# An antibody against a Rieske domain

The target is a Rieske domain-containing protein from an Acidiferrobacteraceae bacterium. The site spans strands, loops and short helices, mostly near its N-terminus, and the binder is an antibody Fv. All structures and outcomes here are model predictions, with none measured by experiment.

Target: MTTELIHIANTTDIEPSGMFRAIINGHAYLVAHIDNEYYCTDDLCTHEDSSLYLGSLHGDCVSCTLHGSRFNLKTGEPLDEPAIEALKTYQVTQDGDKLLINPKPT

Starting binder: VH: EVQLQESGPGLVKPSQSLSLTCTVTGYSITDWYHWNWLRQLPGNKLEWMGYIDHKGNTYYNPSLKRRISITRDTSKNQFFLQLNSVTTEDTATYYCARHRRSNGQLEFYWGQGTSVTVSS VL: DIQMTQTTSSLSASLGDRVTISCRASQDIVKELNWYQQKPDGTVKLLIYYASNLKSGVPSRFSGSGSGTDYSLTISNLDQDDIATYFCQQLTVNGTTFGGGTKLEIK

The two are predicted to dock like this:
């Protein structure tokens, strides 16, 4: 049991349909507010190491700015070529206004 | 058009409290933004002091320890800085600023700044 | 917290010069780094975001580069309008950290 949880964002950082980027120990995380839930993935696109935070969130999916590859942020699954590797996802726990993650991927 | 304007006394004596007001026009301070105070110390040293969010929660720079308080009055669309127990090292230009952390927006939108001197 | 260091506090250059301003982070910030220009009248504007992305409306003679802990801002073909103080900035979960600033003067 356990891995210590990491404070990754506050709920007030991320409006509905918004995204937040956090850098923790040199690792970039993306947190999204979708359907009143919070989801966390890696921020770097698996295809080109570009930041997904700088892309556009439409529904559950973010578009990478360089190639237009899309990822589902609830599952990490890539939706388009050229990306074929899923994003790592992380379990999010809400403690009041704080959002915490388990840094071990799900 | 969004504008932020700082106001308050330009001279404060050591050991007293510094109190500043940021008046916001064009947007409500209850909108999804962080409402920040920053200061520029002599030698170009910019320091983020803290913010109050759209729900009224506050977050402060640890270097200011327990001397800082940020509050707001939503009916006047204003937020406030109080810095206690000031010394001459608190002489600076003070800025209020608006910031949205979500949706790829990284830019602080700054007020015009107000100069404060701490001197006996 | 992450420390941002600009070791050069003041820089003198001539019109038309190319100048480079450096910024170092105390840990890897994965390009989470912005550059701001503060004019002599105190107004502050964003030039560069995410280390190298030029903000819309900023002249292309400004450019940013770097990764990891080391970042730089380059100003080509220096103009009178570039007399300003330049700051790097990194965002943390609850706030922001600035470098100490580099004041640029025309000699």
């Amino acid at each position: 049991m356990t891995t210590e949880l990491i404070h990754i964002a506050n709920t007030t950082d991320i409006e509905p349909s918004g995204m937040f980027r956090a850098i923790i120990n040199g690792h970039a995380y993306l947190v999204a507010h979708i359907d009143n839930e919070y989801y966390c993935t890696d921020d770097l696109c698996t295809h080109e190491d570009s930041s997904l935070y700088l892309g556009s969130l439409h529904g559950d999916c973010v578009s990478c700015t360089l190639h237009g590859s899309r990822f589902n942020l609830k599952t990490g699954e890539p939706l388009d070529e050229p990306a074929i590797e899923a994003l790592k996802t992380y379990q999010v726990t809400q403690d009041g206004d704080k959002l915490l993650i388990n840094p071990k991927p799900t | 058009e969004v504008q932020l304007q700082e106001s308050g006394p330009g001279l404060v004596k050591p050991s007293q409290s510094l109190s500043l007001t940021c008046t916001v026009t064009g947007y409500s301070i209850t909108d999804w933004y962080h409402w920040n105070w920053l200061r520029q110390l002599p030698g170009n040293k910019l320091e983020w002091m803290g913010y109050i969010d759209h729900k009224g929660n506050t977050y402060y720079n640890p270097s200011l320890k327990r001397r800082i308080s940020i509050t707001r009055d939503t009916s006047k669309n204003q937020f406030f800085l109080q810095l206690n127990s000031v010394t001459t090292e608190d002489t600076a230009t003070y800025y209020c600023a608006r910031h949205r952390r979500s949706n790829g927006q990284l830019e602080f939108y700054w007020g015009q700044g107000t100069s404060v001197t701490v001197s006996s | 917290d992450i420390q941002m260091t600009q070791t050069t506090s003041s820089l003198s250059a001539s019109l038309g010069d190319r100048v480079t301003i450096s910024c170092r982070a105390s840990q890897d910030i994965v390009k989470e780094l912005n550059w701001y220009q503060q004019k002599p009248d105190g107004t502050v504007k964003l030039l560069i975001y995410y280390a190298s992305n030029l903000k819309s409306g900023v002249p292309s003679r400004f450019s940013g580069s770097g990764s990891g802990t080391d970042y730089s801002l380059t100003i080509s073909n220096l103009d009178q309008d570039d007399i300003a103080t330049y700051f790097c900035q990194q965002l943390t979960v609850n706030g922001t950290t600035f470098g100490g600033g580099t004041k640029l003067e025309i000699k």

The prefixes H: and L: mark the binder's heavy and light chains, each numbered sequentially; unprefixed residues belong to the target. Each design is built on, and compared with, the baseline, the best design so far.

## The heavy-chain loops and the Arg21 patch

Does H:tryptophan 32 to histidine, with H:tyrosine 59 to asparagine, disrupt association with the target? The CDR-H1 tryptophan lies against Thr12, Ile14, Glu15 and Pro16, and the CDR-H2 tyrosine against Asn10.

Result: Yes, predicted association is severely disrupted. No reliable pose emerges. Shrinking both aromatics probably removes too much contact surface, though neither can be blamed alone.

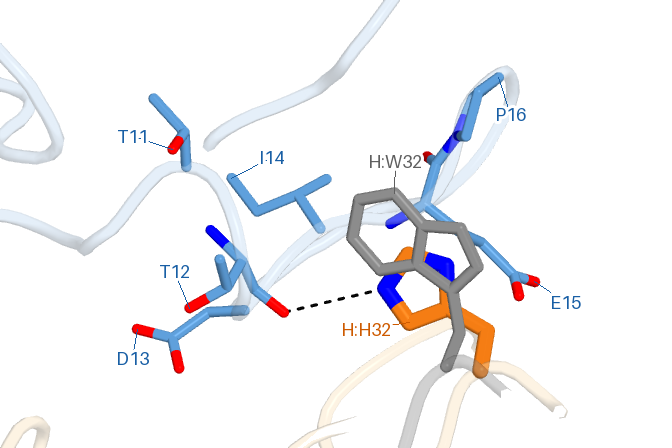
H:tryptophan 32 to histidine beside Thr12 to Pro16, with the old side chain gray, the new one orange and target residues blue. Dashes in these pictures mark polar contacts in a single prediction; the description keeps to bonds found in a majority of the models.

True or false: L:glutamate 32 to methionine would cost some binding. This CDR-L1 glutamate forms a salt bridge with Arg21 and touches Ile23.

Result: True, predicted binding is lost. Methionine touches both residues, and L:Tyr50 gains a hydrogen bond to Arg21, but a nonpolar side chain may be a poor neighbour for that charge.

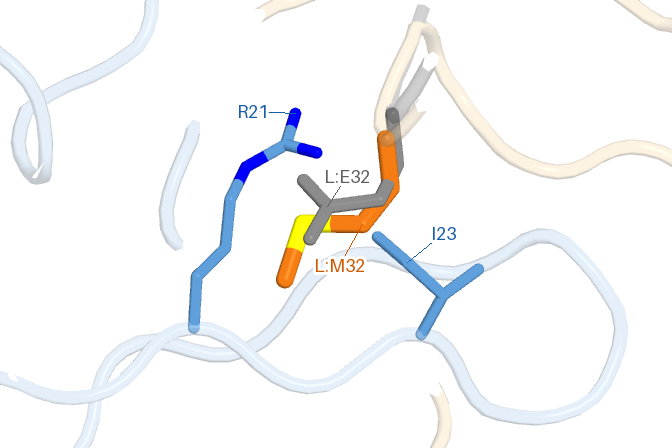
L:glutamate 32 to methionine, with Arg21 and Ile23.

Is H:arginine 101 to asparagine favourable or unfavourable? This CDR-H3 arginine rests on Phe20, and its backbone hydrogen-bonds to Tyr53.

Result: Unfavourable, in the prediction. Asparagine bonds to Tyr53 but leaves Phe20, and the hydrogen bonds from H:His34 to Asp13 and H:Asn103 to Glu15 disappear. A short polar side chain probably packs poorly here.

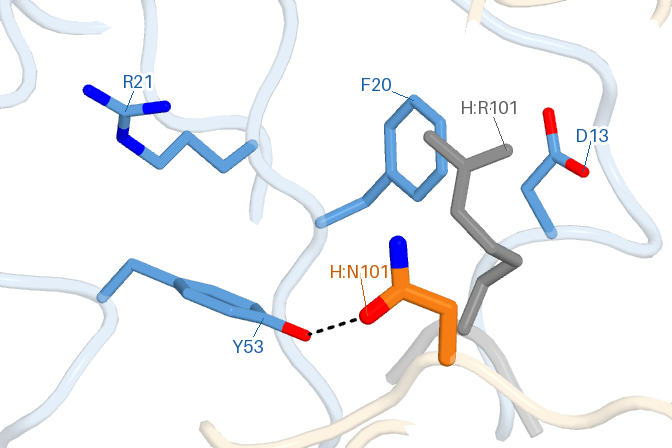
H:arginine 101 to asparagine, with Phe20 and Tyr53.

What's the likely effect of L:glutamate 32 to valine with L:tyrosine 50 to phenylalanine? The glutamate pairs with Arg21; the CDR-L2 tyrosine touches Arg21, Ser51 and Leu54.

Result: Likely a loss in predicted binding. Valine touches Arg21 and Ile23 without a salt bridge, and phenylalanine loses Ser51. Together they may leave this patch short of polar partners.

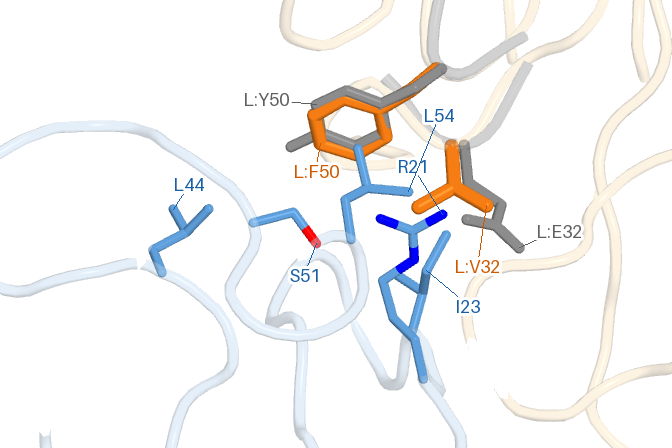
L:glutamate 32 to valine and L:tyrosine 50 to phenylalanine, with Arg21, Ile23, Ser51 and Leu54.

How would H:tryptophan 32 to asparagine, with H:glycine 104 to valine, change the interaction? The tryptophan covers Thr12 to Pro16, and the CDR-H3 glycine's backbone bonds to Tyr53.

Result: It is expected to weaken it greatly. The model finds no dependable placement. Losing the ring could be responsible, as could valine restricting the loop's backbone.

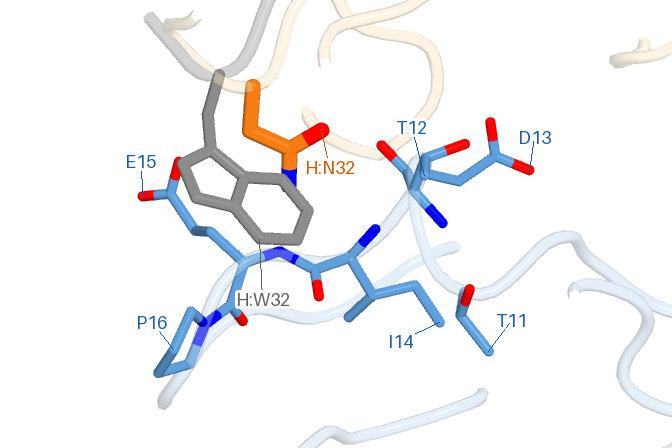
H:tryptophan 32 to asparagine, overlaid on the baseline pose beside Thr12 to Pro16.

Does H:aspartate 53 to asparagine, with H:arginine 100 to phenylalanine, disrupt association? The CDR-H2 aspartate hydrogen-bonds to Thr12, and the CDR-H3 arginine forms a salt bridge with Glu15.

Result: Yes, modelled association suffers badly. Asparagine keeps the Thr12 contacts, while phenylalanine finds no stable partner and H:Asn103 also loses its bond to Glu15. That points toward the arginine edit, without isolating it.

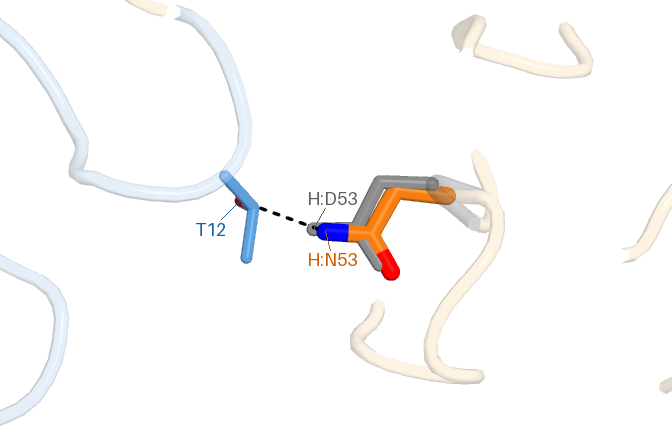
H:aspartate 53 to asparagine, with Thr12.

True or false: H:tryptophan 32 to phenylalanine would cost some binding. The tryptophan contacts Thr12, Ile14, Glu15 and Pro16.

Result: False; predicted binding is about the same, and the baseline stays. Phenylalanine trades Pro16 for Asp13, suggesting that another hydrophobic ring can cover this stretch.

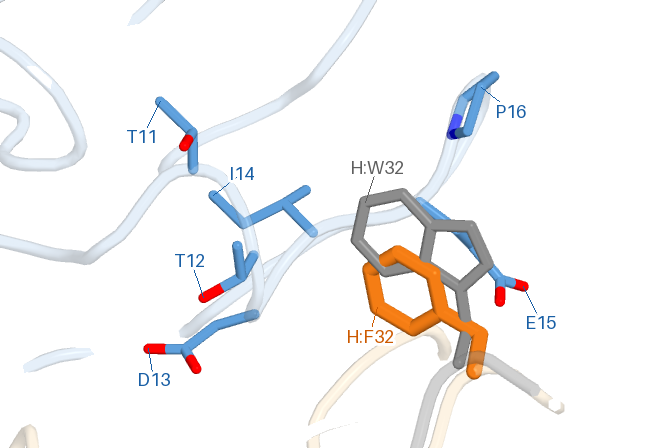
H:tryptophan 32 to phenylalanine, with Thr12 to Pro16.

## Around the N-terminal strand and Phe20

Is H:aspartate 53 to threonine, with L:valine 93 to leucine, favourable or unfavourable? The aspartate bonds to Thr12; the CDR-L3 valine touches Ile8 and Ala9.

Result: Favourable, as computed, and both edits enter the baseline. Threonine touches Thr12 without the hydrogen bond, and leucine reaches His7, Ala9 and Phe20. Longer hydrophobic reach may help, as may removing a negative charge near Asp13.

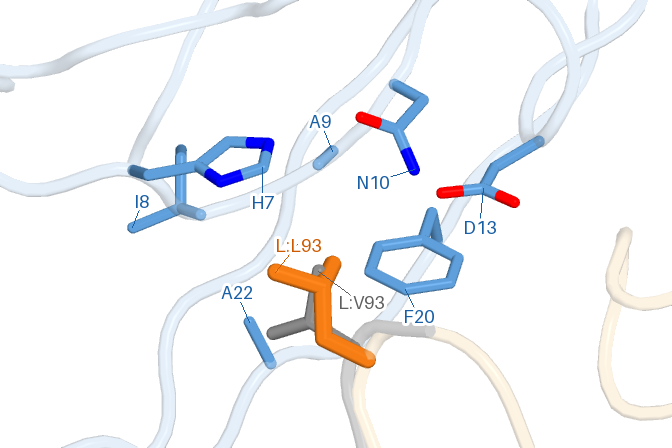
L:valine 93 to leucine, with His7, Ile8, Ala9 and Phe20.

What's the likely effect of H:arginine 101 to proline? The arginine contacts Phe20 and, through its backbone, Tyr53.

Result: Likely a gain in predicted binding, so proline joins the baseline. It keeps both contacts and adds Asp13. Unlike asparagine, it preserves packing against Phe20, and its ring may steady the loop.

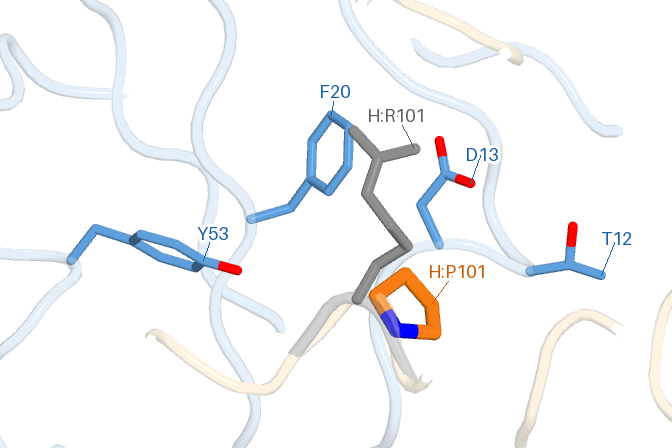
H:arginine 101 to proline, with Asp13, Phe20 and Tyr53.

How would H:threonine 53 to aspartate, with L:leucine 93 to valine, change the interaction? In this baseline, threonine touches Thr12 and leucine touches His7, Ile8 and Ala9.

Result: It would weaken it sharply, the model predicts. Aspartate regains the Thr12 hydrogen bond and valine contacts Ala9 and Phe20, but bonds from H:Asn57 to Asp97 and L:Val30 to Arg21 vanish. The reversal supports the threonine and leucine pair without separating their contributions.

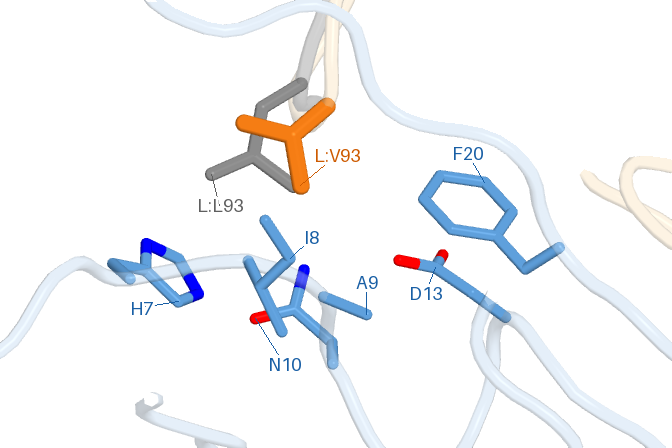
L:leucine 93 to valine, with His7, Ile8, Ala9 and Phe20.

## Around Glu15 and Leu54

Does H:serine 102 to phenylalanine, with L:tyrosine 49 to histidine, disrupt association? The CDR-H3 serine touches Glu15, and the framework tyrosine rests on Leu54.

Result: Yes, predicted association is weakened. Phenylalanine contacts Glu15 and Gly18, and its backbone bonds to Tyr53 while H:Pro101 loses that bond. Histidine only grazes Leu54. Either a shifted loop or thinner packing could explain the loss.

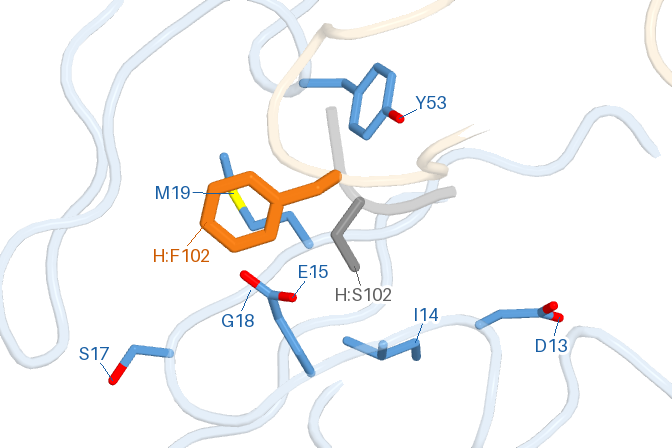
H:serine 102 to phenylalanine, with Glu15, Gly18 and Tyr53.

True or false: H:tryptophan 32 to histidine, with H:tyrosine 51 to asparagine, would cost some binding. The tryptophan covers Thr12 to Pro16 and bonds to Thr12's backbone; the CDR-H2 tyrosine only brushes Asn10 and Asp13.

Result: True, much predicted binding is lost. No trustworthy pose remains. A smaller polar residue at H:32 again looks suspect, although the tyrosine might support neighbouring loops.

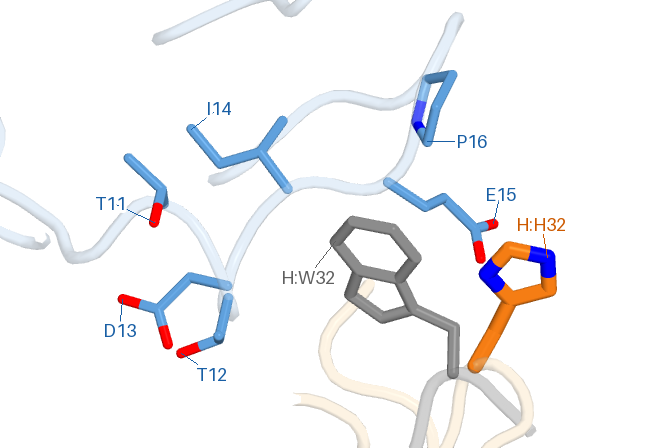
H:tryptophan 32 to histidine, overlaid on the baseline pose beside Thr12 to Pro16.

Is H:serine 102 to tyrosine favourable or unfavourable? The serine sits against Glu15.

Result: Unfavourable, by the model. Tyrosine keeps Glu15 and adds Gly18, so the contacts do not explain the loss. The position may simply suit a small side chain.

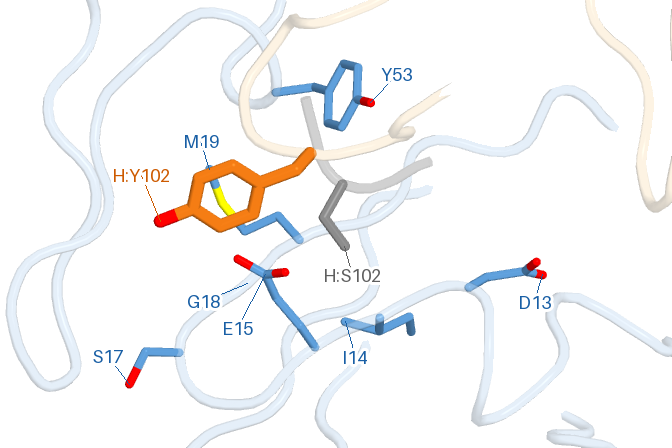
H:serine 102 to tyrosine, with Glu15 and Gly18.

## The light-chain loops and the CDR-H3 tip

What's the likely effect of L:glutamate 32 to asparagine with L:tyrosine 50 to glutamine? The glutamate contacts Ile23 and pairs with Arg21; the tyrosine touches Arg21, Ser51 and Leu54.

Result: Likely a gain in predicted binding, and both edits are carried forward. Asparagine touches only Ile23, while glutamine keeps Arg21 and Leu54 and hydrogen-bonds to Ser51. The salt bridge is therefore dispensable in this pairing, perhaps because the amides keep the patch polar.

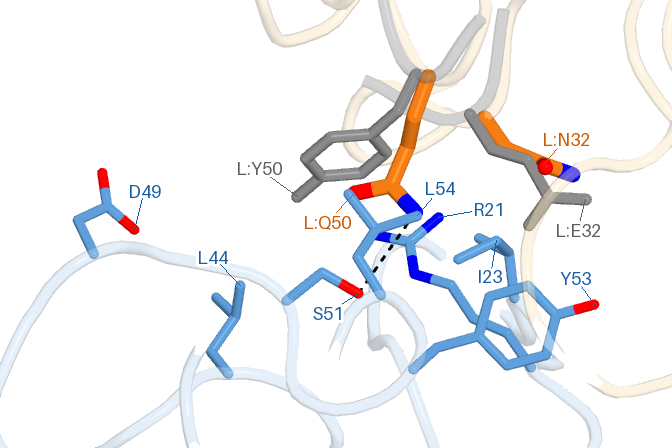
L:glutamate 32 to asparagine and L:tyrosine 50 to glutamine, with Arg21, Ile23, Ser51 and Leu54.

How would H:serine 102 to leucine, with L:aspartate 28 to phenylalanine, change the interaction? The serine now hydrogen-bonds to Glu15, and the CDR-L1 aspartate touches Gly26.

Result: It is predicted to weaken it. Leucine gains a backbone bond to Tyr53 but merely packs against Glu15, and phenylalanine hardly reaches Ile23 or Gly26. Bulk at H:102 may again be costly, though either edit could contribute.

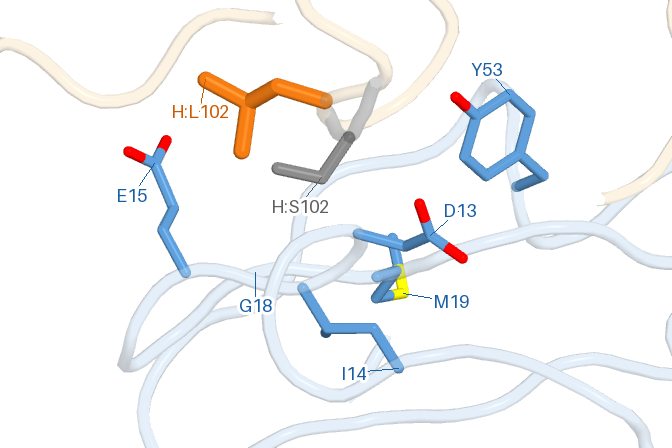
H:serine 102 to leucine, with Glu15 and Tyr53.

Does L:leucine 93 to aspartate disrupt association? The leucine lies against His7, Ala9 and Phe20.

Result: Yes, computed association is weaker. Aspartate makes no lasting contact, and a new bond from L:Asn32 to Arg21 does not compensate. A short, charged side chain probably suits this largely hydrophobic patch poorly.

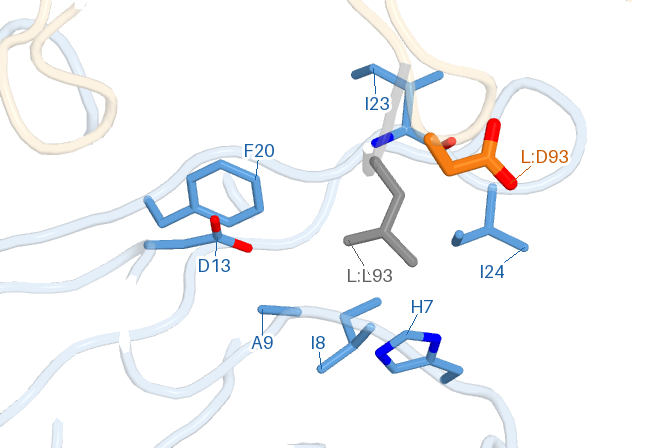
L:leucine 93 to aspartate, with His7, Ala9 and Phe20.

## The whole interface

The best design carries H:Thr53, H:Pro101, L:Asn32, L:Gln50 and L:Leu93. It is predicted to bind far better than the start, with a confidently modelled interface.

Final binder: VH: EVQLQESGPGLVKPSQSLSLTCTVTGYSITDWYHWNWLRQLPGNKLEWMGYITHKGNTYYNPSLKRRISITRDTSKNQFFLQLNSVTTEDTATYYCARHRPSNGQLEFYWGQGTSVTVSS VL: DIQMTQTTSSLSASLGDRVTISCRASQDIVKNLNWYQQKPDGTVKLLIYQASNLKSGVPSRFSGSGSGTDYSLTISNLDQDDIATYFCQQLTLNGTTFGGGTKLEIK

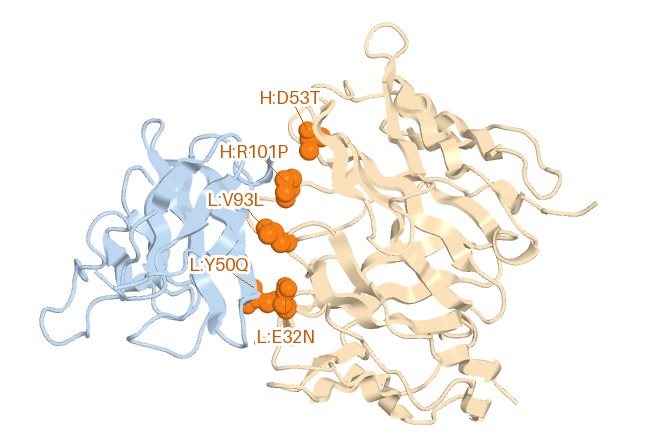
The final complex, with the target pale blue, the binder pale orange and side chains that differ from the start as orange spheres.

The predictions favor a hydrophobic aromatic at H:32 over Thr12 to Pro16, proline at H:101, and leucine at L:93 against His7, Ala9 and Phe20, paired with threonine at H:53. Glu15 is best met by H:Arg100, H:Asn103 and a small serine at H:102. Around Arg21, Ile23 and Ser51, they favor the amide pair L:Asn32 and L:Gln50.

They argue against bulk at H:102, asparagine at H:101, aspartate at L:93 and nonpolar residues at L:32. Small polar residues at H:32 and loss of H:Arg100 also look best avoided, although that evidence comes only from paired edits.